# Designing a minibinder for a Strongyloidea serine hydrolase

The target was a serine hydrolase FSH domain-containing protein from Strongyloidea, possibly just one domain of it.

Target sequence: MREVLNILYCHGLGSSINNRVGTGLVEYFRNTPYYFERLLYRNPGSRHIPWNISEWREDIEKRVDGKEWVVIASSAGCHAALNAAKNRPSNIKGLFLFCPGVSLTFDYVNTITPGGSAALQNGRTLIHPASRGGHEALINRECLQHYLDWQIA

Starting minibinder: MSGREPIYSRRVGSLKVEAYIVDDILIKVFPDARSPEELEELYKLLPVARAEDVEETYREGDDRYYRPRRR

The predicted pose of the binder on its target:
Amino acid sequence: MREVLNILYCHGLGSSINNRVGTGLVEYFRNTPYYFERLLYRNPGSRHIPWNISEWREDIEKRVDGKEWVVIASSAGCHAALNAAKNRPSNIKGLFLFCPGVSLTFDYVNTITPGGSAALQNGRTLIHPASRGGHEALINRECLQHYLDWQIA
Amino acid sequence: MSGREPIYSRRVGSLKVEAYIVDDILIKVFPDARSPEELEELYKLLPVARAEDVEETYREGDDRYYRPRRR
């Protein structure tokens, strides 16, 4: 006997449960036997609020506890989902990774903005540019540190 | 996944969709998914969503496929 699949959608940076992918998945699963849920992180990030990718991972880990899930993730959400799956192998049995964005490094921010690494280390902030119609998000030094603490191999 | 051989790979236009089994987790990757058509590919892949549901793999040309376990 197999359990009915539980499916969790984990959004990307500067996004919400009301994004195009999330709302489309609600419609797709509406008349299926699957249980589908969209996770909204405590702090999804915005132009004014830096995000913490470790908090996203924790939010996922908490939600999947006690059951078996498949996770569908977008962009930066893929970083959090991969690490949650590593920590919760009995709860996350499959991953669908849509355009994974699994790295944010000091070298990478220099490609976004010349001198960006130095600016972050001096306590300034940057704006991560939205791509393909997403939302811009504030980057500070702590944003990068959380990625470094949980690097995807 | 760097250095790993995928259990599933096929082209959708110029993009390659791949899947891997890592520590009993089935991982499916859509690189640069930018269209509603690619979202539909994700939806169609859901019935085989866990590593335990993969019965066997096989090749056709450069593409790799898997069969779902029957229920």

Nothing was measured in the lab: every structure and every outcome below is a computer prediction.

## The binder's third strand and the contacts around it

The first mutant changed I to Q at position 27 and ranked far lower than the starting design, which served as the reference. I27 sat in the binder's third strand, which paired with a target strand through backbone hydrogen bonds, and its side chain lay against target L95 and L97. With glutamine, the binder could not be placed reliably. A polar amide probably had nothing to hydrogen-bond with among those leucines.

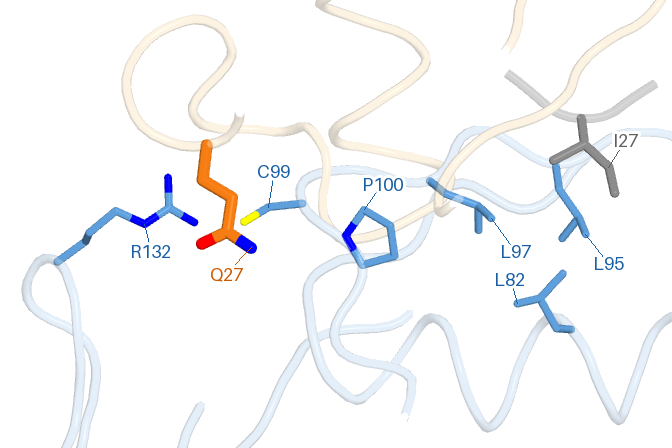
I to Q at position 27, overlaid on the reference pose near target L95 and L97, with the old side chain gray, the new one orange and target residues blue. Dashes in these pictures mark polar contacts in a single prediction; the text goes by what most predictions agree on, which may be fewer bonds.

Next came I to R at position 25, E to D at position 38, R to Y at position 50 and R to F at position 69. This mutant ranked lower, and its pose was uncertain. Binder I25, also in the third strand, had rested on target A85, G94 and L95, while the loop residue R50 had formed a salt bridge with target E68 and leaned on K93. Binder E38 and R69 had no consistent contacts. The lost packing and the lost charge pair were both plausible causes.

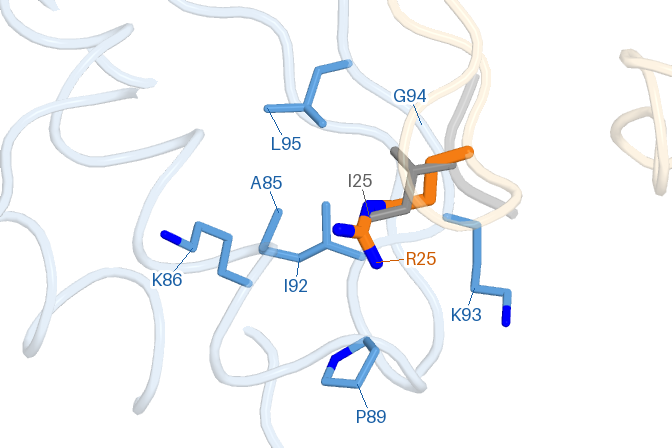
I to R at position 25, beside target A85, G94 and L95.

Changing L to M at position 46 also gave a lower rank. L46, in the binder's first helix, had nestled against target F29 and F96, and the mutant had no dependable pose. Methionine is hydrophobic too, but longer, unbranched and more flexible, so shape may have mattered here as well as greasiness.

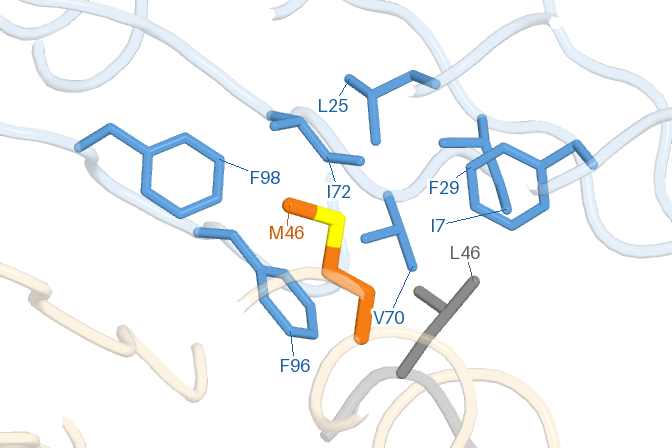
L to M at position 46, near target F29 and F96.

With I to G at position 25, the design ranked lower. Glycine left no side chain to cover target A85, G94 and L95, and it tends to loosen a strand. Either effect could have unsettled this design, whose placement became unclear.

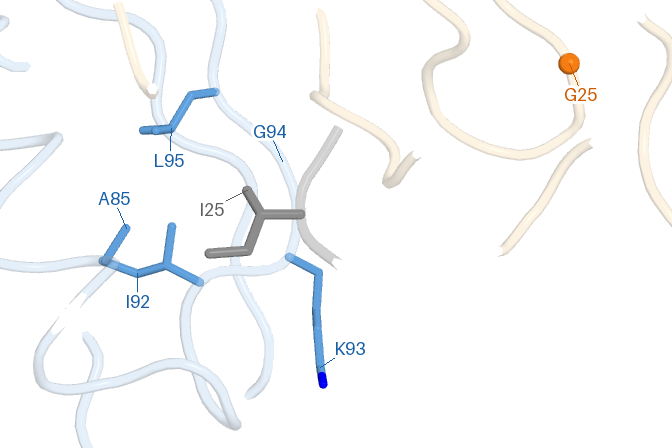
I to G at position 25, overlaid on the reference pose near target A85, G94 and L95.

Two loop edits, R to S at position 34 and R to N at position 50, together ranked lower and left the pose unresolved. Binder R34 had been close to target R132, so serine removed a likely repulsion. Neutral asparagine, however, could not reproduce the salt bridge to target E68. That loss may have outweighed any relief, although neither edit was tested alone.

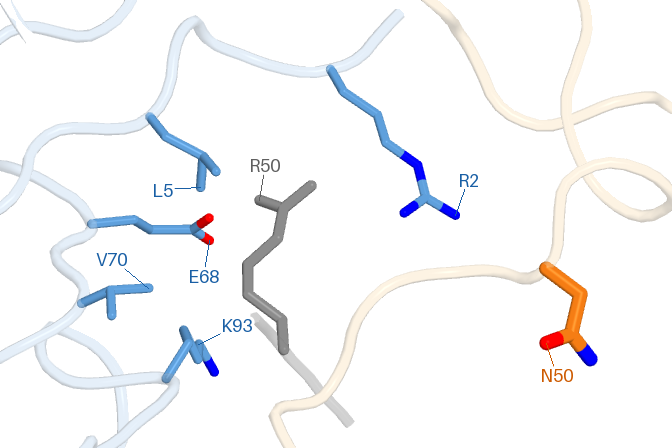
R to N at position 50, overlaid on the reference pose near target E68 and K93.

The mutant with Y in place of I at position 25 ranked lower, with no clear binding mode. Tyrosine offered plenty of surface, but its flat ring may have fitted poorly where the compact isoleucine had met target A85, G94 and L95.

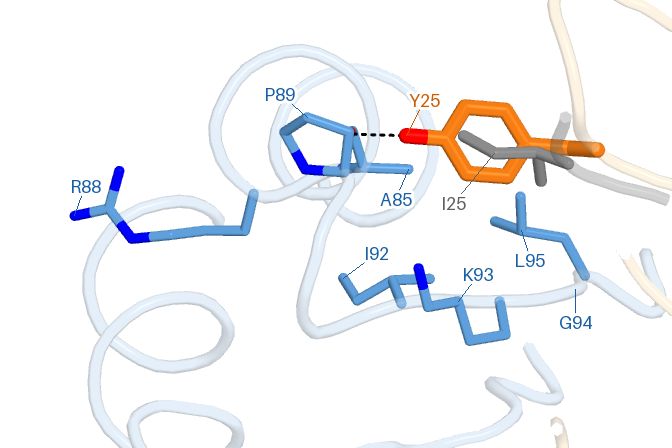
I to Y at position 25, among target A85, P89, G94 and L95.

I to D at position 25 ranked far lower, again without a trustworthy pose. Aspartate is short, charged and a poor strand former, and it probably paid a heavy price for shedding water against this largely nonpolar patch. Among the single replacements of I25 in the starting design, it cost the most.

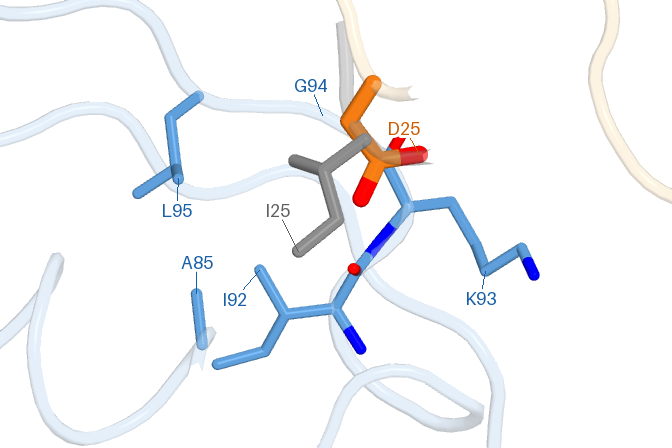
I to D at position 25, next to target A85, G94 and L95.

## The binder's helix over target F96

Pairing L to D at position 46 with R to S at position 71 produced a lower rank and an uncertain pose. R71, the binder's last residue, had no regular partner on the target. Suspicion therefore fell mainly on D46, which would have put a negative charge where leucine had covered target F29 and F96.

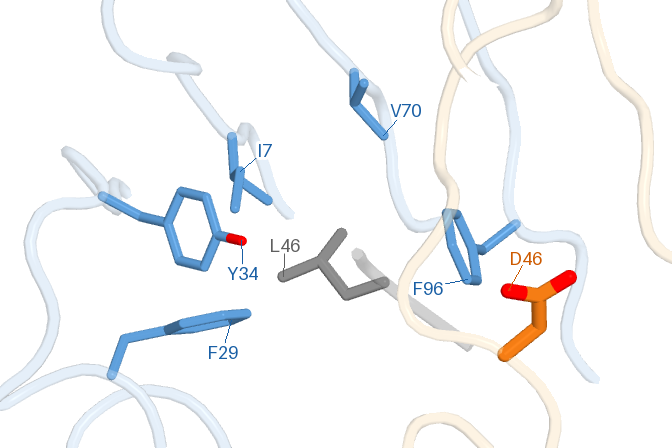
L to D at position 46, overlaid on the reference pose near target F29 and F96.

L to H at position 45 ranked higher, and this mutant became the reference. Both the old and the new helix residue only grazed target F96, so the local contact did not explain the gain. The binder as a whole shifted, however. Its R4 formed hydrogen bonds to the backbone of target W150 and Q151, and its Y20 met target I152, while its I25 slipped away from target L95. The benefit may have come from this repositioning, a reminder that one edit can alter contacts far from its own site.

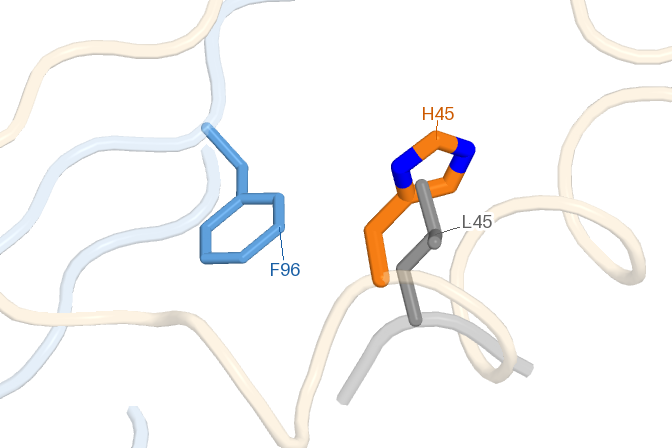
L to H at position 45, beside target F96.

Combining P to H at position 36 with L to F at position 46 ranked far lower than the new reference. Binder P36, in the helix, had touched target R20, and L46 had been tucked against target Y28, F29 and F96. No reliable pose remained. Phenylalanine may have crowded those three rings, consistent with a site suited to leucine's shape, but replacing the rigid proline could also have disturbed the helix.

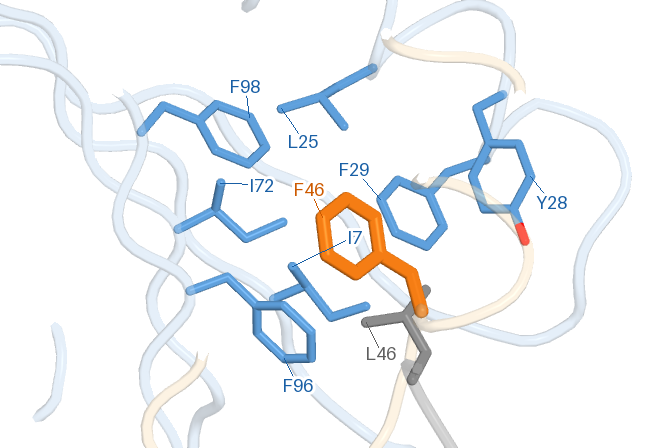
L to F at position 46, among target Y28, F29 and F96.

## The strand, the following loop and the nearby helix

One mutant carried I to R at position 25, K to H at position 28, P to D at position 31 and A to V at position 33. It ranked far higher, and all four edits were carried forward. Binder I25 had by then been resting on target A85, P89 and K93. R25 lay along A85, I92 and K93 and added a hydrogen bond to the A85 backbone, using both its long aliphatic stem and its polar tip. Binder H28 kept the lysine's backbone bonds to target L95 and L97 and its contact with F96.

In the loop, binder D31 only brushed target C99, where proline had brushed C99 and P100, and V33 met C99 where alanine had met F98. Binder E38 gained contact with target F98, while the recent contacts of binder R4 and Y20 disappeared. No single edit could be credited. R25 had earlier appeared in a lower-ranking mutant, so its value probably depended on the pose or on the accompanying edits.

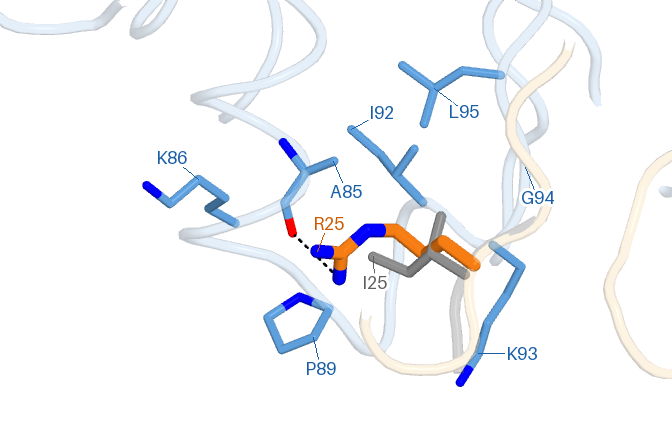
I to R at position 25, near target A85, P89, I92 and K93.

E to D at position 40 left the rank about the same, and the reference stayed. Neither side chain at this helix position made lasting contact with the target, so shortening it while keeping its charge presumably changed little.

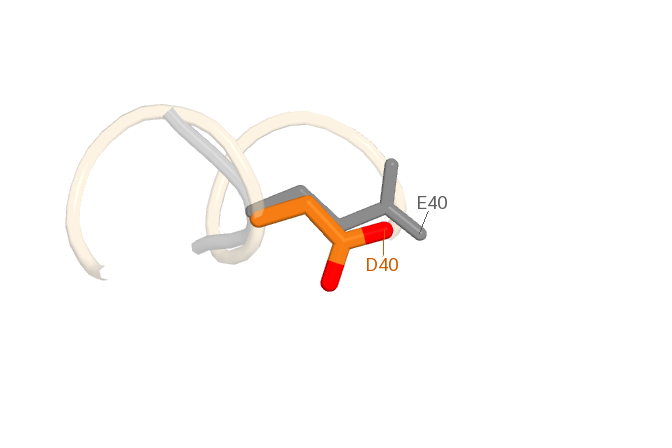
E to D at position 40, with no target residue near enough to draw.

A far lower rank followed from R to W at position 25, L to Y at position 26, E to V at position 38 and D to Q at position 53. The binder could no longer be positioned with confidence. In the reference, binder R25 had hydrogen-bonded to target A85, L26 had paired with the backbone of target L95, and E38 had touched target F98 and formed a salt bridge with target R20. Binder D53 had no steady partner. Two bulky aromatics side by side might have distorted the pairing strand, and valine could not keep the salt bridge, but these effects could not be separated.

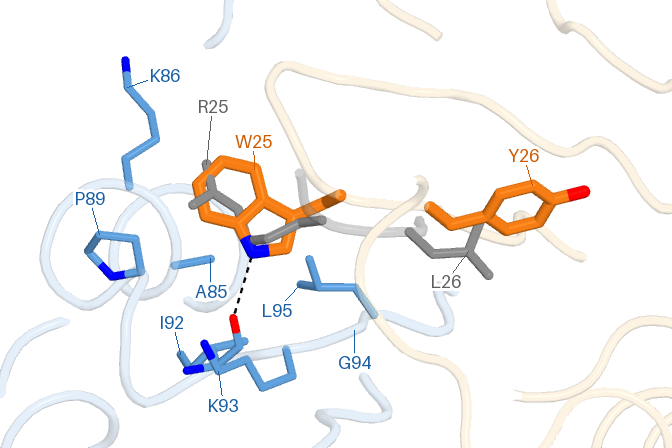
R to W at position 25 and L to Y at position 26, near target A85, I92, K93 and L95.

## The contacts around target Y28 and F98

On its own, Y to V at position 43 ranked far lower. The binder's helix residue Y43 had lain against target Y28 and hydrogen-bonded to the backbone of target G24. Valine still touched Y28 but lost that bond. Binder P36, L39 and E40 picked up contacts with Y28, while L46 lost its own. The new contacts evidently did not compensate, perhaps because valine lacked the broad aromatic surface and is also less comfortable in a helix.

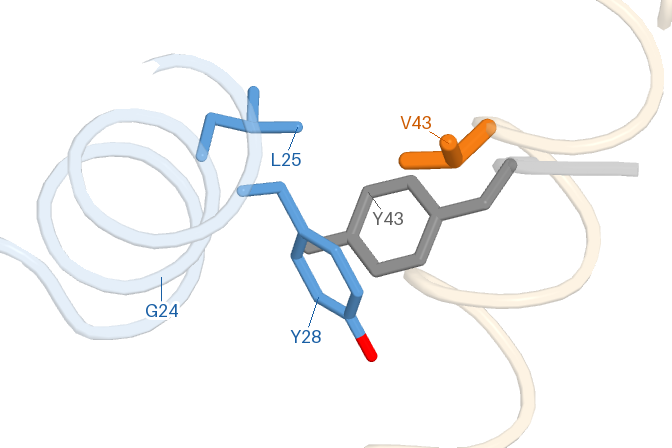
Y to V at position 43, near target G24, L25 and Y28.

R to G at position 25 together with E to Y at position 38 ranked higher and became the reference. Binder G25 gave up the arginine's contacts with target A85, I92 and K93. Y38 lost the glutamate's salt bridge to target R20 but stayed against F98, now offering an aromatic ring. Binder V33 also reached target F98, L39 met Y28, and H45 settled onto F96. Meanwhile, binder L42 left F98, L46 left Y28, and Y43 lost its bond to G24.

Better coverage of the target's aromatic residues may have driven the gain, though the two edits were not isolated. Glycine at position 25 had lowered the starting design's rank, so the interface apparently no longer relied on that side chain. The G24 bond proved dispensable too, suggesting that the ring of Y43 was its more important feature.

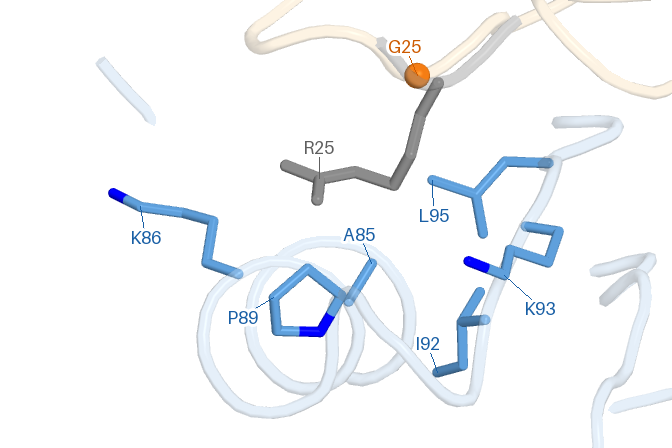
R to G at position 25, near target A85, I92 and K93.

Making I to M at position 27, F to I at position 30, H to W at position 45 and R to E at position 50 gave a mutant that ranked far lower and had no convincing pose. Binder I27 had covered target L95 and L97, F30 had lain on F96 and F98 while pairing with the L97 and C99 backbone, and H45 had touched F96. R50, by then salt-bridged to target E3, became a like charge that would be expected to repel it. With three packing residues reshaped as well, any of the edits could have contributed.

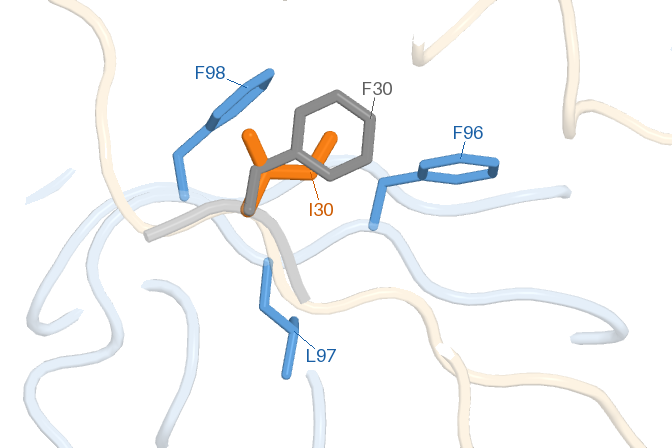
F to I at position 30, beside target F96, L97 and F98.

## The interface as a whole

The best design ranked far higher than the start and had a confidently predicted interface. It carried G25, H28, D31, V33, Y38 and H45.

Final minibinder: MSGREPIYSRRVGSLKVEAYIVDDGLIHVFDDVRSPEYLEELYKHLPVARAEDVEETYREGDDRYYRPRRR

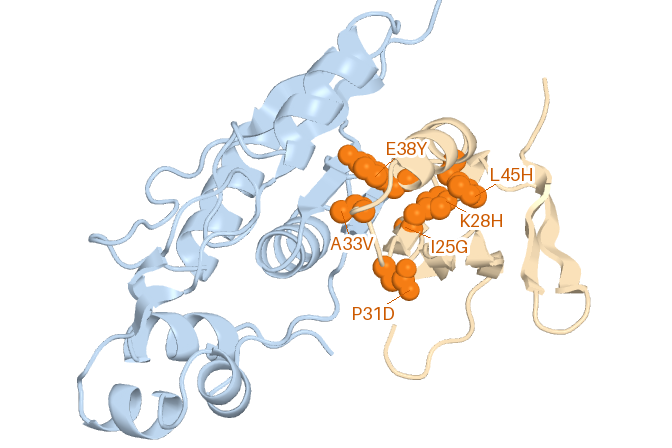
The final complex, with the target pale blue, the binder pale orange and side chains that differ from the start as orange spheres.

The predictions favored a binder strand that paired with the target's edge, with binder L26, H28 and F30 hydrogen-bonding to the backbone of target L95, L97 and C99. Its side chains supplied nonpolar cover: I27 on target L95 and L97, V29 on P100, and F30 on F96 and F98.

In the binder's helix, they favored an aromatic residue at position 43 against target Y28, and leucine at position 46 against target I7, F29, Y34 and F96. Histidine beat leucine at position 45, and L39 and L42 extended the hydrophobic face. Binder V33 and Y38 covered target F98, though both arrived alongside other edits. A positive charge at position 50 suited the target's nearby glutamates, but was never tested in isolation.

The predictions argued against glutamine at position 27, valine at position 43, and changing the shape or charge of L46. At position 25, aspartate and large aromatics appeared only in lower-ranking mutants, while the fate of arginine and glycine seemed to depend on the rest of the design.